The target is an excisionase family DNA-binding protein from Sphingomonas.

Target sequence: MTDPSQRKRGTPPEPLAVRIDVAATMIGLSRSKIYELIEEGAITSVKVGRSRLIPVASLHAFLAAQPRQ

Starting nanobody, numbered sequentially along the chain: QVQLVESGGGSVQAGGSLRLSCAASGKTSSLKHMGWFRQAPGKEREGVAALVIKLGLAYYADSVKGRFTVSLDNAKNTVYLQMNSLKPEDTALYYCAAASEGRGGPLLVENYEYWGQGTQVTVSA

Predicted structure:
């Protein structure tokens, strides 16, 4: 159970890359939407063994590309 | 089997504007990314602005955010780069590029297999 205020300070360093379900949770989208973003090249992924990981920098770049309201 | 033709380059004083155009022809339905790259003398080619076509998302280099706008006219298969508030450091040969795969990200030169011949943009102080 992760407290958002705990993640701001005194927590372990942020991961460099995350699994797809974690990426979906981090940015508030469905797993199927994350797969669509990978397919279109809006975010990148790397396969390491059985795992498919998404670099956190790619998630930041994707969010920065979104239009502002 | 995609051909790219750029136009709209030229000389302008700092603070001015230019609009680049890139018309794509051939098997354009397979393209996932289109964008603009530039190369100044003595420097490596770098990404400037690019679109993820199906999603309508625009990616920009930090150095041009807020000044440049990339857009696509789907009916004409033409991508544009509106360049405002131009600076001397924007002087470069500008290339249109397109990719059918987007594995490394929209602004990475290595992702692009189709390239135009380039159009020169020169910004004087």
């Amino acid at each position: 159970m992760t407290d958002p205020s705990q993640r701001k300070r005194g927590t372990p360093p942020e991961p460099l890359a995350v699994r797809i379900d974690v990426a979906a949770t981090m940015i508030g989208l469905s797993r199927s939407k994350i797969y669509e973003l990978i397919e279109e090249g809006a975010i990148t992924s790397v396969k390491v063994g059985r795992s498919r990981l998404i670099p956190v920098a790619s998630l930041h770049a994707f969010l920065a590309a979104q239009p502002r309201q | 089997q995609v051909q790219l033709v750029e136009s709209g380059g030229g000389s302008v004083q700092a603070g001015g504007s230019l609009r680049l155009s890139c018309a794509a022809s051939g098997k354009t339905s397979s393209l996932k990314h289109m964008g603009w790259f530039r190369q100044a003398p003595g420097k490596e080619r770098e990404g400037v602005a690019a679109l993820v076509i199906k999603l309508g998302l625009a990616y920009y280099a930090d150095s041009v955010k807020g000044r440049f706008t990339v857009s696509l006219d789907n009916a004409k298969n033409t991508v544009y780069l509106q360049m405002n508030s131009l600076k001397p450091e924007d002087t470069a040969l500008y290339y249109c590029a397109a990719a059918s795969e987007g594995r490394g990200g929209p602004l990475l030169v290595e992702n692009y297999e189709y390239w135009g011949q380039g159009t020169q943009v020169t910004v004087s102080a």

All structures and binding outcomes here are computed predictions, untested by experiment.

Q: The binder's V52, in CDR2, packs against the target's E40. What does V52Q do?

A: It is predicted to impair binding severely. No reliable pose emerges, perhaps because a longer, polar side chain fits badly where compact valine sat.

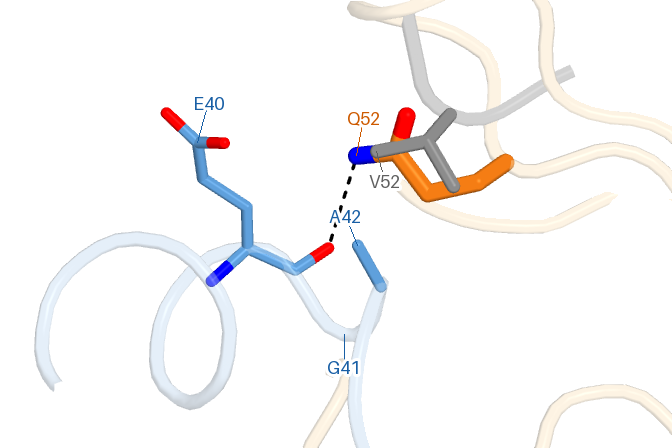
V52Q with target E40, G41 and A42, showing the old side chain in gray, the new in orange and target residues in blue. Dashes in these pictures mark polar contacts in a single prediction; a bond that most other predictions lack is treated as absent in the text.

Q: A58 in CDR2 only grazes target A65. How does A58L fare?

A: It is predicted to be harmless, with no gain, and is not kept. Leucine also just grazes A65, and binder L55 reaches target E36 and L37 to no evident benefit.

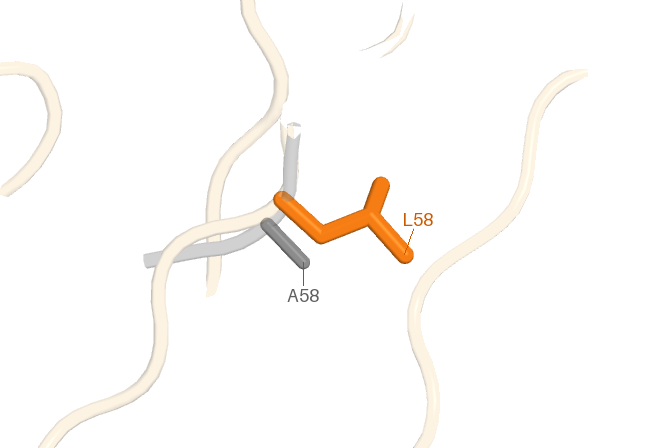
A58L, with no target residue near enough to draw.

Q: G105 in CDR3 brushes target T44. What follows from G105A?

A: The design is about as likely to bind, by the model, so the template stands. Alanine brushes target G41 and T44, probably too lightly to matter.

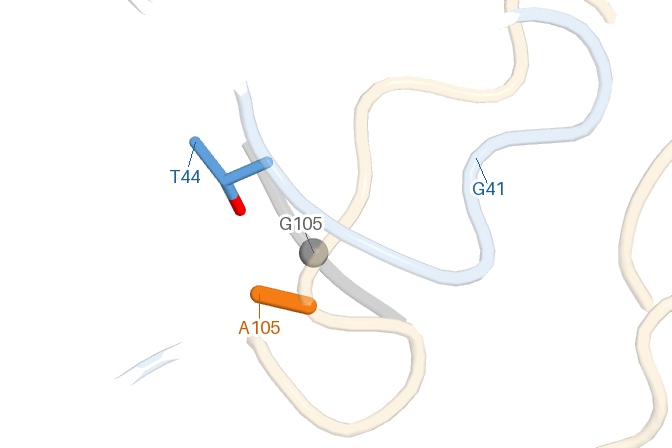
G105A with target G41 and T44.

Q: What about G105Q, a longer, polar replacement for that glycine near target T44?

A: The calculation neither favors nor disfavors it, and glycine stays. Glutamine skims target G41 and T44, while binder Y59 loses its packing on target F62. The position seems tolerant but offers little.

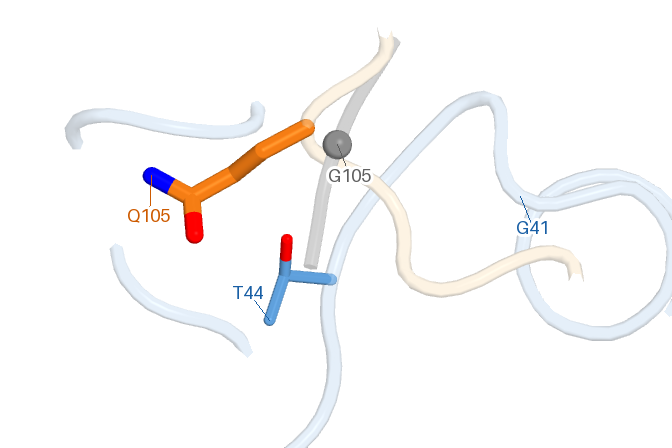
G105Q with target G41 and T44.

Q: K32 in CDR1 hydrogen-bonds to the backbone of target E39. What is the effect of K32L?

A: It is predicted to be harmful. Leucine hardly reaches target E39 and E40, and binder K54 loses its salt bridge to E40. This acidic helix likely prefers a positive side chain that can donate hydrogen bonds.

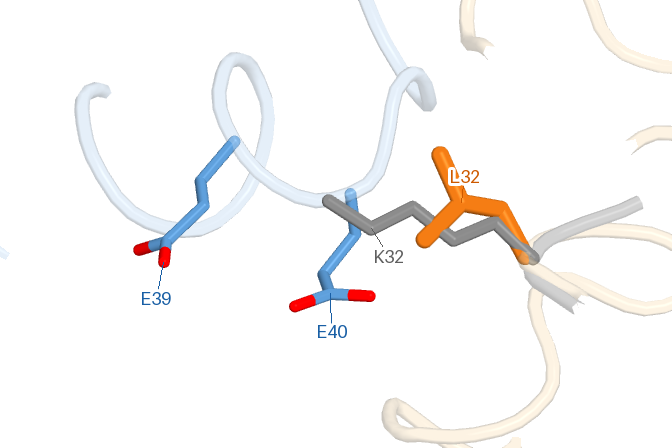
K32L with target E39 and E40.

Q: Y59 in CDR2 hydrogen-bonds to the backbone of target A42 and packs on A42, A61, F62 and A65. How does Y59W compare?

A: The calculation disfavors it. Tryptophan retains the packing except on A61, but loses the hydrogen bond. Binder L57 also leaves target F62, while binder H33 gains a bond to the target's G41 backbone. A larger ring apparently cannot make up for tyrosine's hydroxyl and fit.

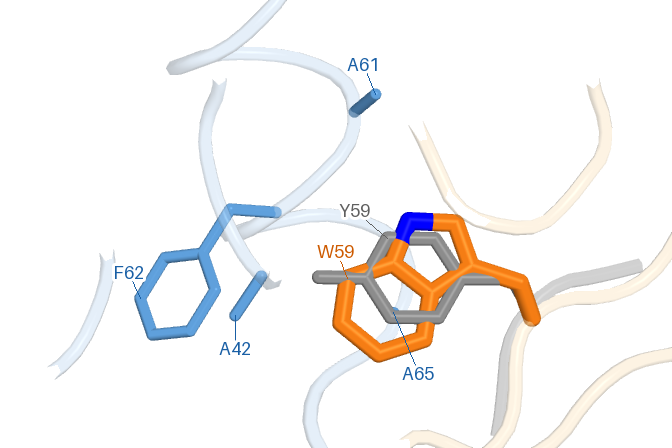
Y59W with target A42, A61, F62 and A65.

Q: L55 in CDR2 rests against target E40. What happens with L55K?

A: The design is far less likely to bind, by the model. It has no dependable pose. Despite the nearby glutamates, this spot probably needs nonpolar packing, which a charged lysine supplies poorly.

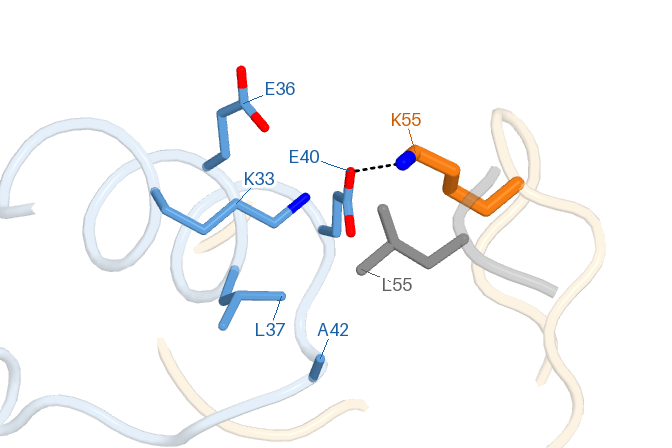
L55K with target K33, E36, L37, E40 and A42.

Q: L57 in CDR2 packs on target F62. What does L57F bring?

A: It is predicted to impair binding. Phenylalanine keeps F62 and adds target Q66, so the contacts do not explain the decline. A rigid ring may fit less well than leucine.

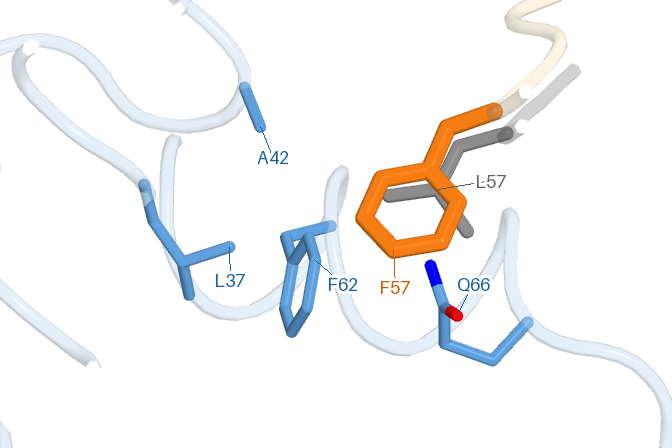
L57F with target L37, A42, F62 and Q66.

Q: Binder L55 still packs on target E40. How does L55F fare?

A: It is predicted to improve binding, and this design becomes the template. Phenylalanine spreads over target E36, L37, E40 and A42, plausibly because its broad face covers nonpolar side chains and the glutamates' carbon stems.

The binder's lysines also change partners. K32 trades its bond to the target's E39 backbone for packing and a salt bridge with E40, and K54 moves its salt bridge from E40 to E36. Binder H33 stops packing on target G41.

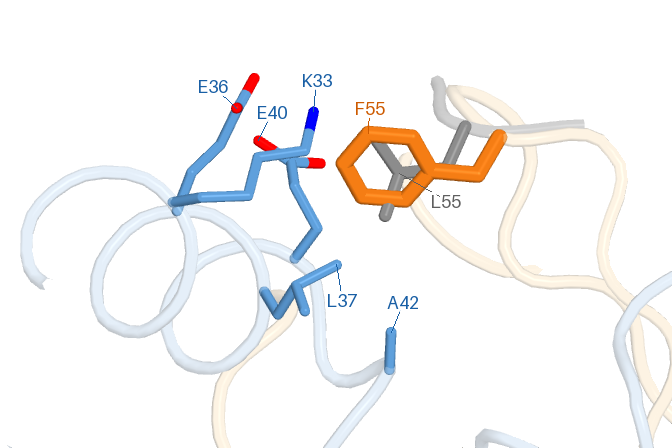
L55F with target K33, E36, L37, E40 and A42.

Q: G104 in CDR3 lightly touches target G41 and T44. What does G104I do to the template?

A: The edit is disfavored by the calculation. Isoleucine grazes only T44. Binder K32 and H33 regain their contacts with target E39 and G41, and binder V52 reaches target A42, so lost contacts are a poor explanation. The loop may need glycine's flexibility.

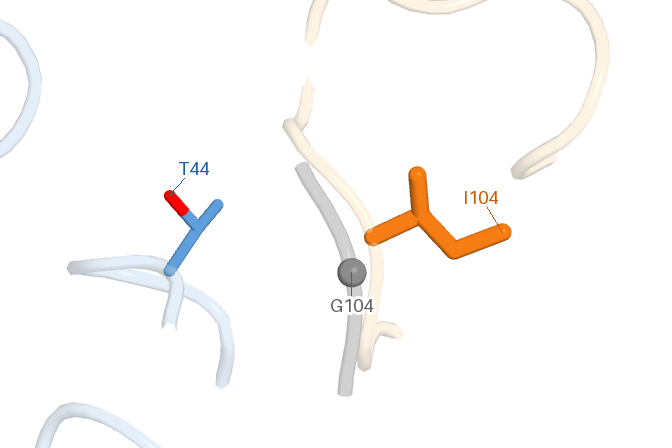
G104I with target T44.

Q: In the template, Y59 bonds to the target's A42 backbone and packs on A42, A61 and A65. What comes of Y59L?

A: It is predicted to be very harmful. The model finds no convincing pose. Leucine has neither ring nor hydroxyl, suggesting that hydrophobicity alone is insufficient here.

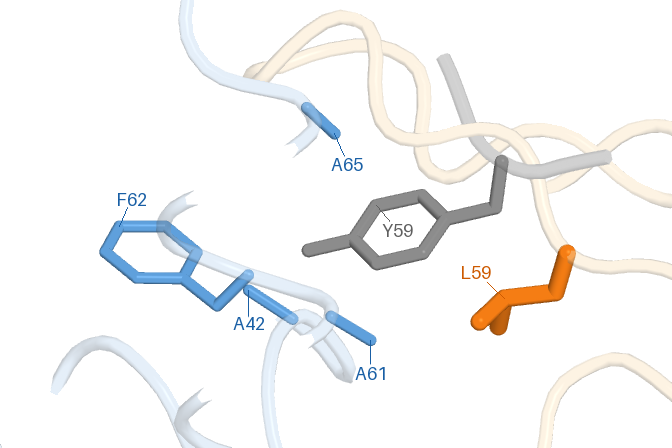
Y59L with target A42, A61, F62 and A65.

Q: Binder L57 now lies against target F62, A65 and Q66. What is the result of L57Y?

A: The design is less likely to bind, by the model. Tyrosine packs on target A42, F62, Q66 and P67 and hydrogen-bonds to Q66, but leaves A65, and binder F55 loses A42. Both rings tried at 57 fall short, perhaps because their bulk disturbs the surrounding fit.

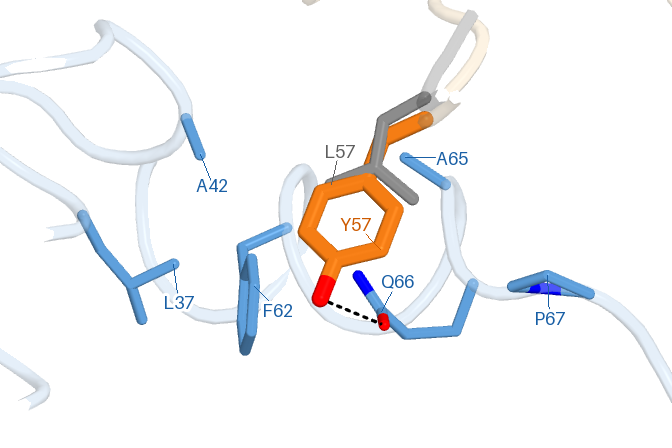
L57Y with target L37, A42, F62, A65, Q66 and P67.

Q: Binder V52 remains packed on target E40. How does V52I turn out?

A: It is predicted to impair binding. Isoleucine extends the packing to target G41 and A42, yet more contact does not help. Together with the glutamine result, this suggests little room beyond valine.

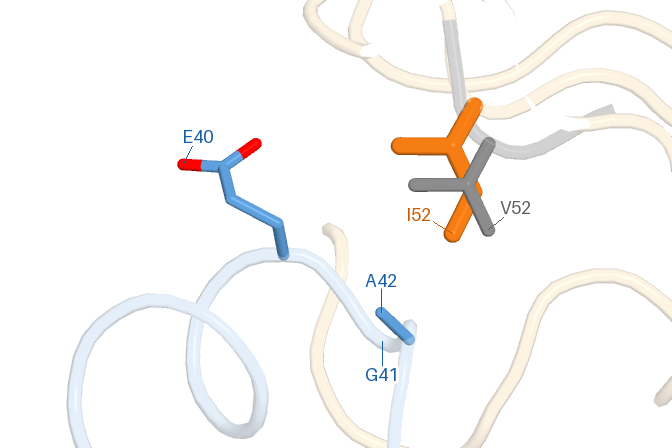
V52I with target E40, G41 and A42.

Q: What does G104S do to the CDR3 glycine that skims target G41 and T44?

A: It is predicted to be harmful. Serine only brushes T44, and neighboring binder R103 loses the salt bridge it makes to target E39 in the template. With small and large replacements both disfavored, glycine's backbone freedom probably matters.

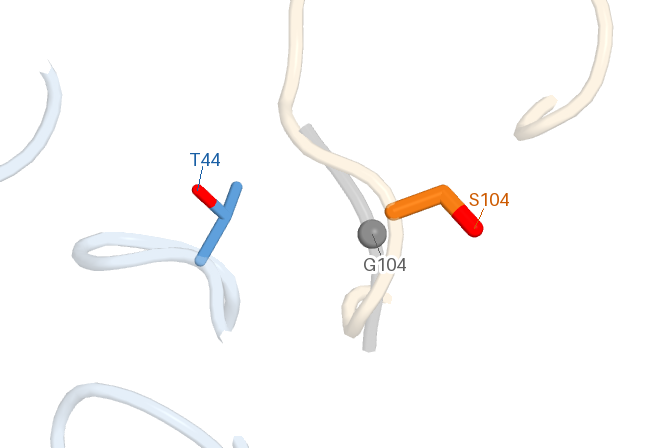
G104S with target T44.

Q: Binder Y59 holds the target's A42 backbone and packs on A42, A61 and A65. What about Y59N?

A: The calculation strongly disfavors it. Asparagine makes no lasting contact with the target, and binder L57 shifts from target Q66 toward A42. Though able to hydrogen-bond, asparagine is probably too short, and it lacks a ring for packing.

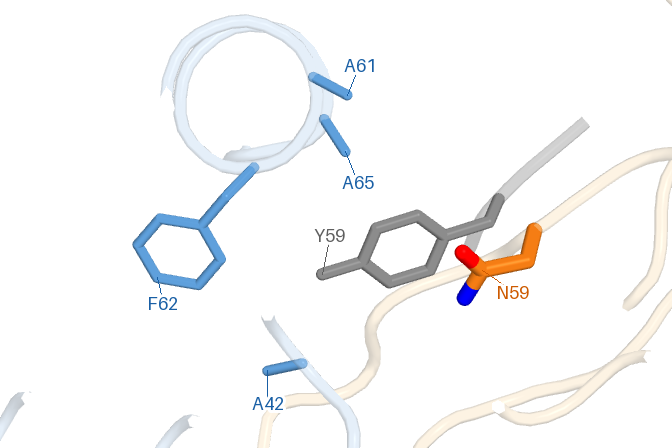
Y59N with target A42, A61, F62 and A65.

Q: Y112 in CDR3 has no persistent contact with the target. What is the effect of Y112K?

A: It is predicted to be helpful and is carried forward. Lysine also stays clear of the target, but binder K32 gains a salt bridge to target E39. The effect seems indirect, perhaps through loop shape or added positive charge facing an acidic patch.

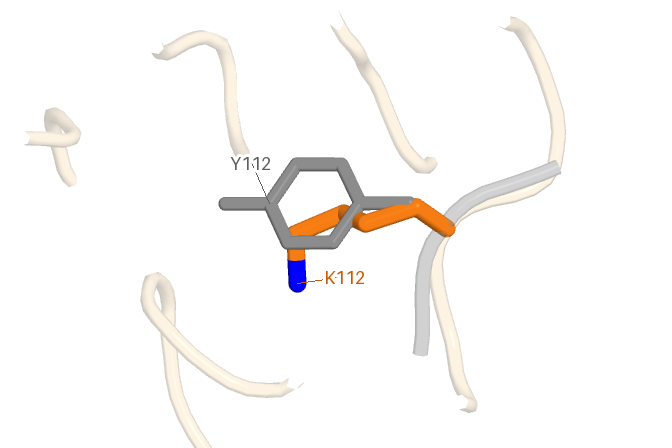
Y112K, with no target residue close enough to draw.

The best design overall carries L55F+Y112K. It is far more likely to bind than the starting nanobody, by the model, though confidence in its interface is only moderate.

Final sequence: QVQLVESGGGSVQAGGSLRLSCAASGKTSSLKHMGWFRQAPGKEREGVAALVIKFGLAYYADSVKGRFTVSLDNAKNTVYLQMNSLKPEDTALYYCAAASEGRGGPLLVENKEYWGQGTQVTVSA

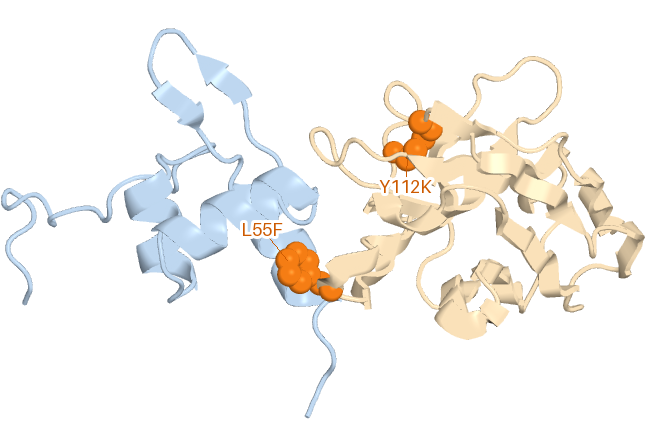
The final complex, with the target pale blue, the binder pale orange and the side chains changed from the start as orange spheres.

The predictions favor a binder that meets the target's acidic helix with positive charge: K32 against E39 and E40, K54 against E36, and R103 against E39. Binder H33 adds a hydrogen bond to the target's E40 backbone.

CDR2 supplies most of the packing, and the calculation favors a particular shape at each position. These are compact valine at 52 against target E40, phenylalanine at 55 across E36, L37, E40 and A42, and leucine at 57 against F62, A65 and Q66. Tyrosine at 59 appears especially important, combining ring packing on target A42 and A65 with a backbone hydrogen bond. In CDR3, glycine is favored at 104 and lysine over tyrosine at 112, while binder positions 58 and 105 tolerate the changes tried.

The predictions argue against removing the charge at binder position 32, enlarging 52, putting lysine at 55 or a ring at 57, and replacing Y59 or G104. Extra contacts alone are no guarantee of better predicted binding.